The target is an MmpS family transport accessory protein from Mycolicibacterium goodii: MVAYKLYANRDWTVTFEVTGTGTSATIRYWAAEDGGNIFRDDSAALPWAREITLSGSQNAFVLDAFPATEDDTVTCSATVNGQVIVTKTASPGKQVVCLGVNPDARK

The starting binder is an antibody Fv: VH: QVQLQQPGAEVVKPGASVRLSCKASGYTFTDYDINWVKQRPGQGLEWIGNIYPGSGNTNHNEKFKSKATLTADTSSSTAYMQLSSLTSDDSAVYYCARDLSGTGFLAYWGQGTTLTVSS VL: DVQMTQSPASLSVSVGETVTITCRASENLGIFLAWYQQKQGKSPQLLVYAVLLLMAGVPSRFSGSGSGTQYSLKINSLQSEDFGSYYCQHWNRTSITFGSGTKLEIK

Co-folded model of the target and the binder:
């Protein structure tokens, strides 16, 4: 549970990045402007990056990536206000998930 | 790795108070919420509240706001829940649980403390 | 206050069958929905988070879906270790709510 009630109505941004050993990956993320619907690109070129604006009502981000082949690895990361919140690398052939919250909610 | 250790059982008399403990290990205690969940025999899960040990901030299910007091001791990496004015309705298993990446998804659970309120 | 009702409340099924458990909410939950499994005498375990993402080690026969006010957990080809109770769960900035629960029994 996040304690960021003081910031509940302010939109915020997260920068997503996906890198890896292959040339492409399946990338999904959830954005507040779509009511929690999934954005999906089944053949995103790597390296991939996107800045997402999230509603103050959506205090968390979720980004996942699947490598194109069983031998490839993918790394995801998420940055908020210049601070890297999470960076993860999956085992070859496995999904990677970057999950976190707006760090300003913890202040 | 991430572990939340709870005593297995507590027996107390009606009208008393009890302090249940949840000792955390395998992660930075001050960086994640500790949540408390009640389950009466044969019943569902009921969220009591949480504490963020890094600040001491708490949130409560309104039903438990006067019943439960949540604290944390950062020097011992232990969260506490004090339950006051105990009645038989307080007899239940109480779990502590830690969030997933700062969210409200509860990824790590203690084994629960069985509290029996008996005369 | 979010009200969350699961259906069915209980269900007797045989190994190999496909089961769908539904969680209906009084308001739009977005992505802040999870599913937990609780075996008799054990702590709950997080199975699915953010509607559709499986926790590590959860078999692919489990899947989550839904949006808005209705969400589902599907178990394909039920195994004997799958019986127990299942709970949906919502969270927002200040609170967590569990669904009413579904008891899954072996016929």
């Amino acid at each position: 549970m996040v304690a960021y009630k003081l910031y509940a109505n302010r939109d915020w941004t997260v920068t997503f990045e996906v890198t890896g050993t292959g040339t492409s990956a399946t990338i999904r993320y959830w954005a507040a402007e779509d009511g929690g619907n999934i954005f999906r690109d089944d053949s995103a070129a790597l390296p991939w990056a996107r800045e997402i604006t999230l509603s103050g009502s959506q205090n968390a981000f979720v980004l996942d990536a699947f490598p194109a082949t069983e031998d490839d690895t993918v790394t995801c990361s998420a940055t908020v206000n210049g601070q890297v919140i999470v960076t993860k690398t999956a085992s070859p052939g496995k999904q990677v998930v970057c999950l976190g919250v707006n760090p300003d909610a913890r202040k | 790795q991430v572990q939340l250790q709870q005593p297995g059982a507590e027996v107390v008399k009606p009208g008393a108070s009890v302090r249940l403990s949840c000792k955390a290990s395998g992660y930075t205690f001050t960086d994640y919420d500790i949540n408390w969940v009640k389950q009466r025999p044969g019943q569902g899960l009921e969220w009591i509240g949480n504490i963020y040990p890094g600040s001491g901030n708490t949130n409560h299910n309104e039903k438990f706001k006067s019943k439960a007091t949540l604290t944390a001791d950062t020097s011992s990496s232990t969260a506490y829940m004090q339950l006051s004015s105990l009645t038989s309705d307080d007899s239940a298993v109480y779990y502590c649980a830690r969030d997933l990446s700062g969210t409200g998804f509860l990824a790590y659970w203690g084994q629960g403390t069985t509290l029996t309120v008996s005369s | 206050d979010v009200q969350m009702t699961q259906s069915p409340a209980s269900l007797s099924v045989s190994v190999g069958e496909t089961v769908t458990i539904t969680c209906r909410a009084s308001e739009n939950l977005g992505i802040f929905l999870a599913w937990y499994q609780q075996k008799q005498g054990k702590s709950p375990q997080l199975l699915v988070y953010a509607v559709l993402l499986l926790m590590a080690g959860v078999p692919s026969r489990f899947s989550g879906s839904g949006s808005g006010t209705q969400y589902s957990l599907k178990i394909n080809s039920l195994q004997s270790e799958d019986f127990g109770s299942y709970y949906c769960q919502h969270w927002n900035r200040t609170s967590i709510t569990f669904g009413s629960g579904t008891k899954l029994e072996i016929k």

The site lies mainly on target strands carrying R28, W30, I38, A60 to V62, D64, V97 and L99, with Q58 and N59 in a loop and R106 in a helix. Binder residues are marked heavy or light and numbered sequentially along each chain; unmarked residues are the target's. All structures and outcomes here come from computational prediction, and none is measured.

The first design makes two CDR-L2 swaps, light L52→Y and light M55→V. The leucine rests against W30 and I38, while the methionine has no consistent target contact. Predicted affinity is higher than at the start, and this design becomes the reference, on which later swaps are built and judged. The pose shifts, light Y52 meets R28 and I38, and light L53 gains D64. Light V55 makes no lasting contact, so the tyrosine is the likelier contributor, though neither swap is isolated.

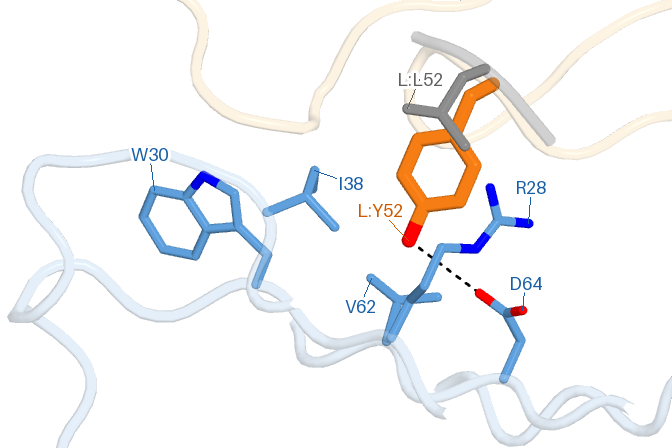
Light L52→Y beside R28, W30 and I38, with the old side chain gray, the new one orange and target residues blue. Only one of the repeated predictions is pictured each time, with dashes for its possible hydrogen bonds; the description keeps to bonds found in a majority of the models.

The next design pairs heavy F105→V in CDR-H3 with light F32→E in CDR-L1. The heavy phenylalanine touches L99, and the light one Q58 and A60. Predicted affinity is lower, so the reference stands. Light E32 hydrogen-bonds to the N59 backbone, but heavy V105 and heavy S101 are off L99, and light W91 loses A60. The polar bond apparently cannot replace the lost packing.

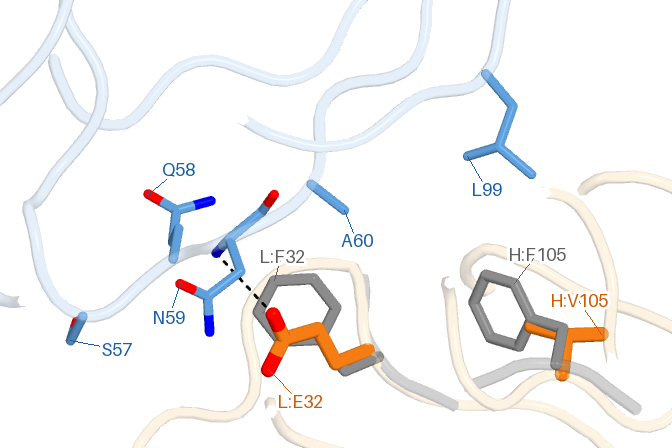
Light F32→E and heavy F105→V with Q58, N59, A60 and L99.

Heavy Y52→W enlarges a CDR-H2 ring that only grazes R106. Predicted affinity is essentially unchanged, and the swap is not kept. The tryptophan lies against R106 and K107, but contact with these flexible terminal residues seems to add little.

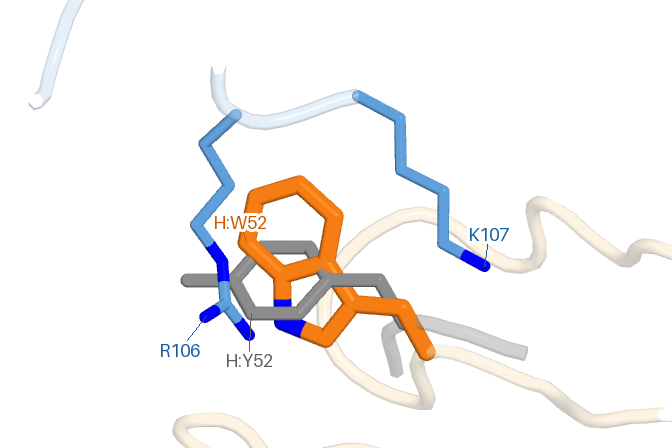
Heavy Y52→W with R106 and K107.

Heavy F105→V now appears alone, removing the ring that sits on L99. Predicted affinity is far lower, and the phenylalanine stays. No reliable pose emerges, suggesting that valine is too small to support this part of the interface. Why the earlier double swap costs less is unclear.

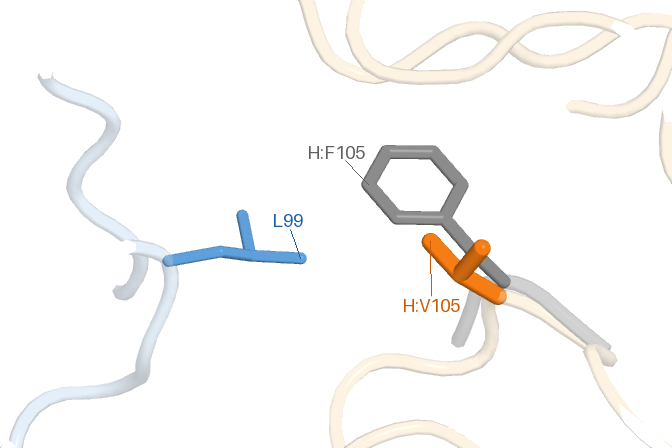
Heavy F105→V near L99, with the variant overlaid on the reference pose.

Heavy S101→H changes another CDR-H3 residue touching L99. The design has lower predicted affinity and is set aside. Histidine still reaches L99, but heavy F105 loses that contact and light I31 loses A60. The larger side chain may crowd its neighbors out of position.

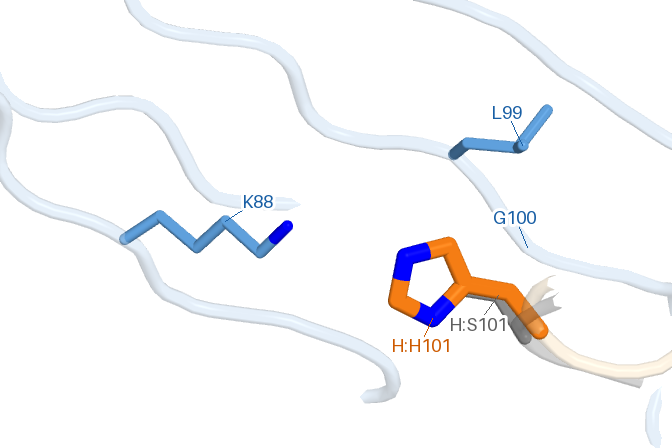
Heavy S101→H with K88, L99 and G100.

Light R93→E reverses the charge of a CDR-L3 residue lying against A8, N59 and A105. With higher predicted affinity, this design becomes the reference. The glutamate contacts Y4 and hydrogen-bonds to N59. An acid may also suit the surroundings better than arginine, since the target's K5 is close by.

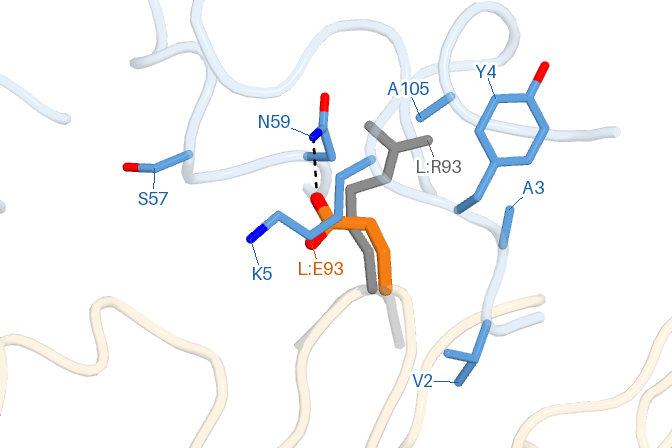
Light R93→E with Y4, K5, N59 and A105.

Light G30→S, light I31→M and light N92→K come together. In CDR-L1, the glycine brushes W30 and the isoleucine touches W30 and V62; the CDR-L3 asparagine has no stable partner on the target. Predicted affinity is higher, and all three swaps enter the reference. Light S30 hydrogen-bonds to W30, light M31 spans W30, A60, F61 and V62, and light V51 gains W30. Light K92 makes no steady contact, and light E93 loses its bond to N59. Flexible methionine plausibly fits this hydrophobic patch better, but the gain belongs to the set.

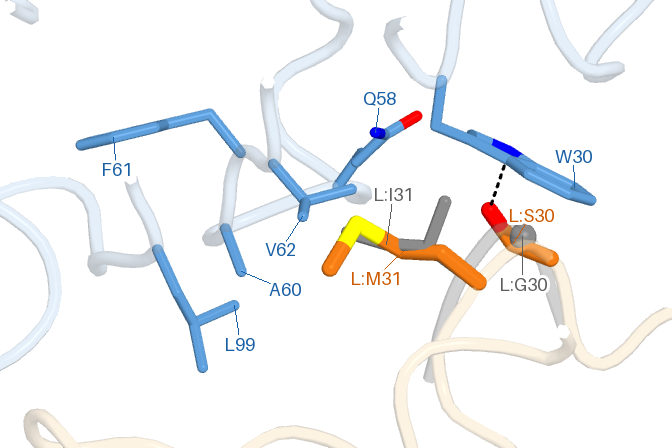
Light I31→M and light G30→S with W30, A60, F61 and V62.

Light Y52→F removes the hydroxyl from a ring that now contacts R28, W30 and I38. Predicted affinity comes out lower, and tyrosine is retained. Phenylalanine keeps the same partners, but the bond from light S30 to W30 disappears. The hydroxyl may help position the ring or suit the polar environment near R28.

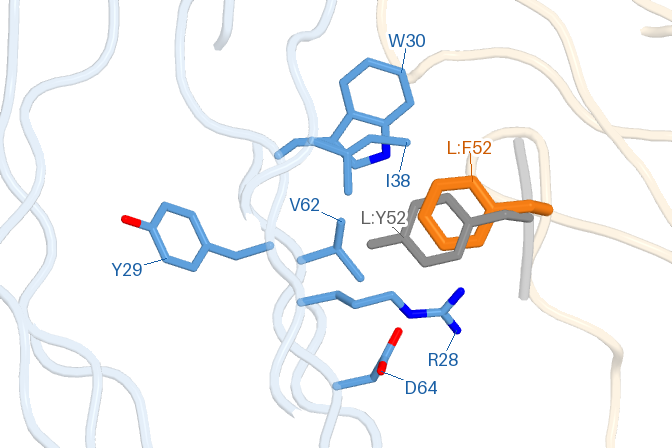
Light Y52→F with R28, W30 and I38.

Heavy G102→N is combined with light Y52→L. The glycine lightly touches V101 and R106, while the tyrosine covers R28, W30 and I38. Predicted affinity is much lower, and neither swap is kept. In a shifted pose, heavy N102 meets K88 and light L52 holds W30 and I38 without R28. Light L53 trades D64 and V97 for V62, and light S30 loses its hydrogen bond. Either the lost ring or the added bulk in CDR-H3 could displace the binder.

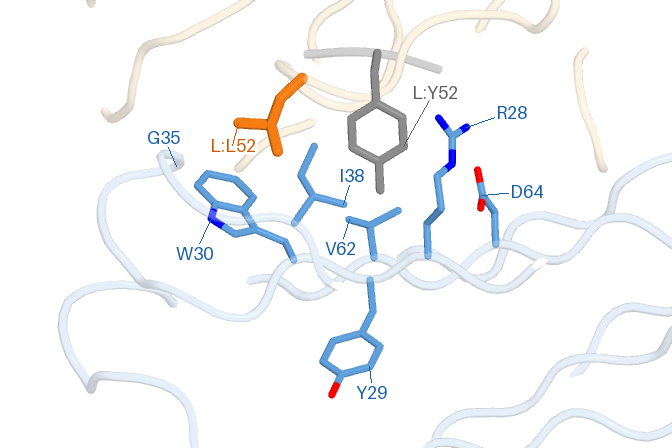
Light Y52→L with R28, W30, I38, V62 and D64.

Another design carries heavy D33→R, heavy G102→W and light L53→V. The CDR-H1 aspartate forms a salt bridge with R106, the glycine skims V101 and R106, and the leucine contacts D64 and V97. The result is far lower predicted affinity, leaving the reference in place. The binder cannot be placed with confidence. Arginine facing R106 would probably be repelled, although the bulky tryptophan or shorter valine could also be responsible.

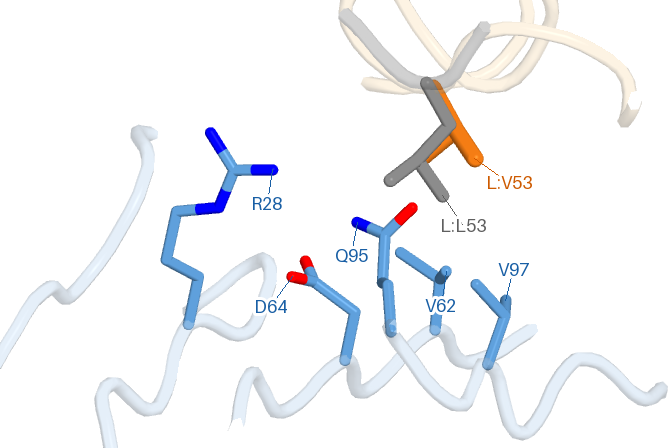
Light L53→V near D64 and V97, with the variant overlaid on the reference pose.

Light S30→Y and light V51→I alter two partners of W30, the first hydrogen-bonded and the second packed against it. Predicted affinity holds about level, and the reference remains. Light Y30 lies on W30 and Q58, light I51 scarcely reaches W30, and light A50 loses V62. Gains and losses may roughly cancel.

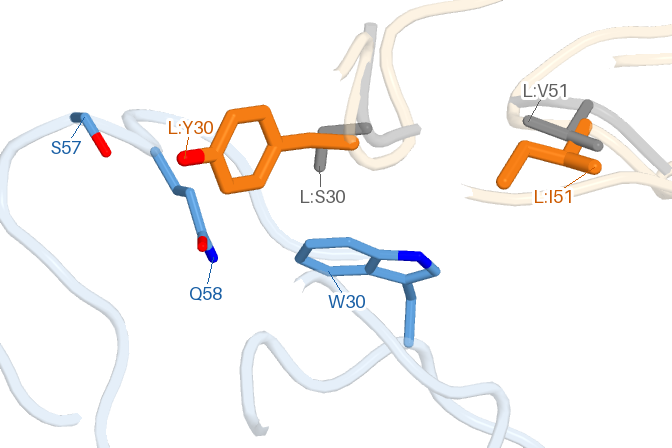
Light S30→Y and light V51→I with W30, S57 and Q58.

Heavy S101→T and light L53→D replace a serine on L99 and a leucine on D64 and V97. Predicted affinity is far lower, and both swaps are dropped. There is no dependable pose to inspect. Aspartate would put negative charge beside D64 and remove hydrophobic cover from V97, while branched threonine might crowd the L99 contact.

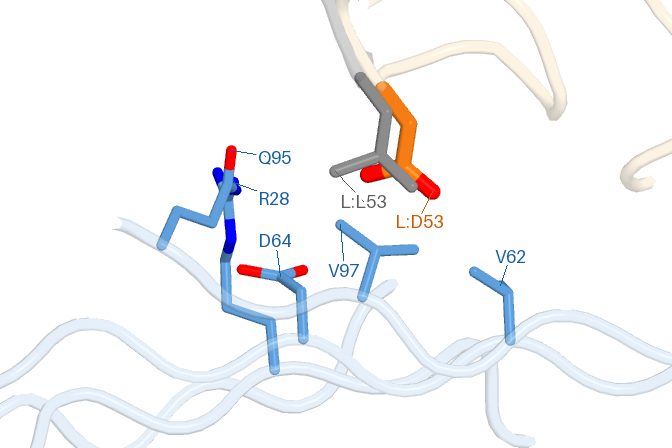
Light L53→D near D64 and V97, with the variant overlaid on the reference pose.

Light Y49→F and light A50→L change a framework tyrosine touching L99 and a CDR-L2 alanine touching V62. This design, much lower in predicted affinity, is not carried forward. Its pose is uncertain. Leucine may not fit the space that alanine occupies, but the missing hydroxyl could matter too.

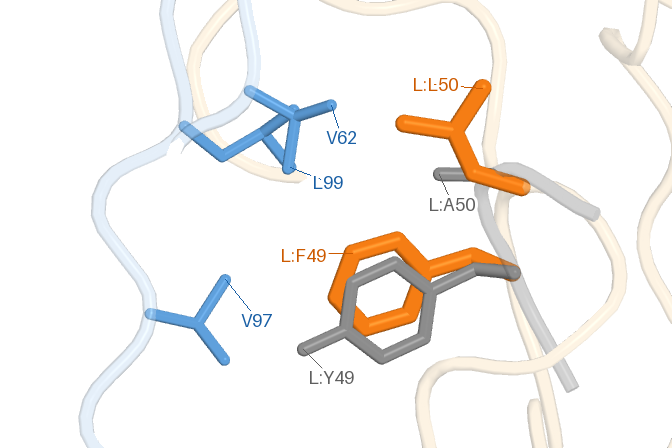
Light Y49→F and light A50→L with V62, V97 and L99.

Light S30→G removes the side chain that hydrogen-bonds to W30. Predicted affinity is about the same, and the reference keeps serine. Glycine makes only glancing contact with W30 and G35. The hydrogen bond thus appears dispensable, so its loss is unlikely to explain the results at light position 52.

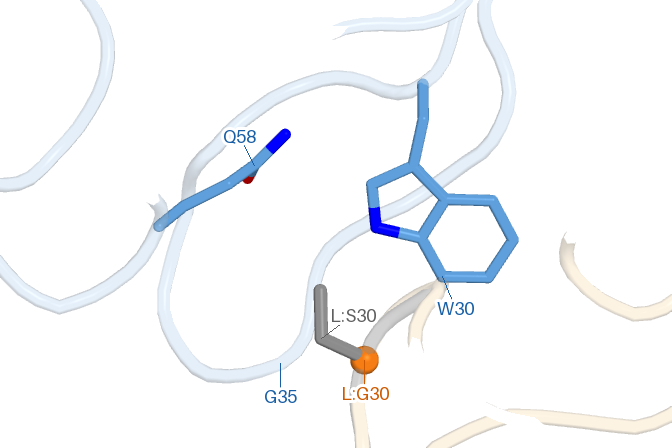
Light S30→G with W30, G35 and Q58.

Heavy T103→V accompanies light Y52→V. The threonine sits on L99, and the tyrosine on R28, W30 and I38. Predicted affinity is far lower, so the reference is unchanged. The pose moves, with heavy V103 reaching V97 and L99 and light V52 keeping only W30 and I38. Light Y49 leaves L99, and light S30 loses its bond. Loss of the tyrosine is a plausible cause, given the earlier designs, but the heavy swap may contribute.

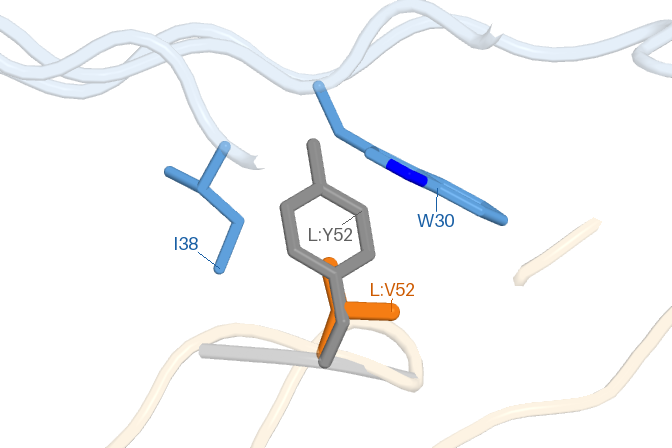
Light Y52→V with W30 and I38, with the reference binder overlaid on the new pose.

The best design overall is the seventh, which carries light G30→S, I31→M, L52→Y, M55→V, N92→K and R93→E on an unchanged heavy chain. Its interface is modelled with confidence, and its predicted affinity is far higher than the starting binder's.

Its sequence is: VH: QVQLQQPGAEVVKPGASVRLSCKASGYTFTDYDINWVKQRPGQGLEWIGNIYPGSGNTNHNEKFKSKATLTADTSSSTAYMQLSSLTSDDSAVYYCARDLSGTGFLAYWGQGTTLTVSS VL: DVQMTQSPASLSVSVGETVTITCRASENLSMFLAWYQQKQGKSPQLLVYAVYLLVAGVPSRFSGSGSGTQYSLKINSLQSEDFGSYYCQHWKETSITFGSGTKLEIK

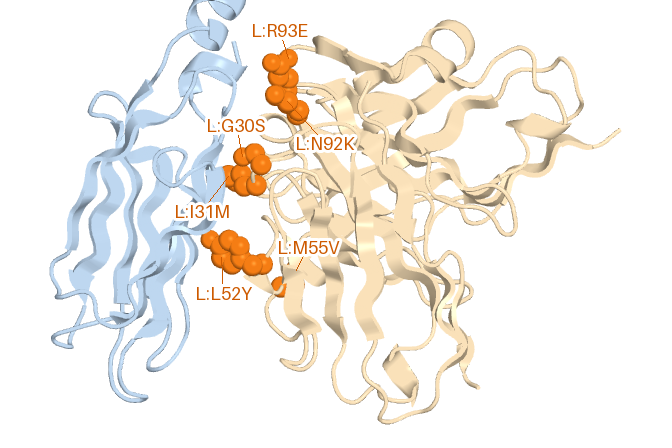
The final complex, with the target pale blue, the binder pale orange and side chains that differ from the start as orange spheres.

Against this target, the predictions favor close hydrophobic cover of the strands, with compatible charges at the edges. On the light chain, that means tyrosine at 52 across R28, W30 and I38, and probably a flexible nonpolar residue at 31 over W30 and A60 to V62. Light F32 and W91 supply rings at A60, light A50 a small group at V62, and light L53 a nonpolar contact with V97, though none is tested alone. Around L99, the predictions favor aromatic heavy F105 and small heavy S101, alongside heavy L100, heavy T103 and light Y49. Glutamate is preferred to arginine at light 93, and acidic heavy D33 pairs with R106.

The predictions argue against shrinking heavy F105, enlarging heavy S101 or replacing light Y52, even with phenylalanine. More tentatively, the combined swaps warn against bulk at heavy G102 or light A50, and against like charges facing D64 or R106. Extra contacts from heavy position 52 or light position 30 bring no evident gain in predicted affinity.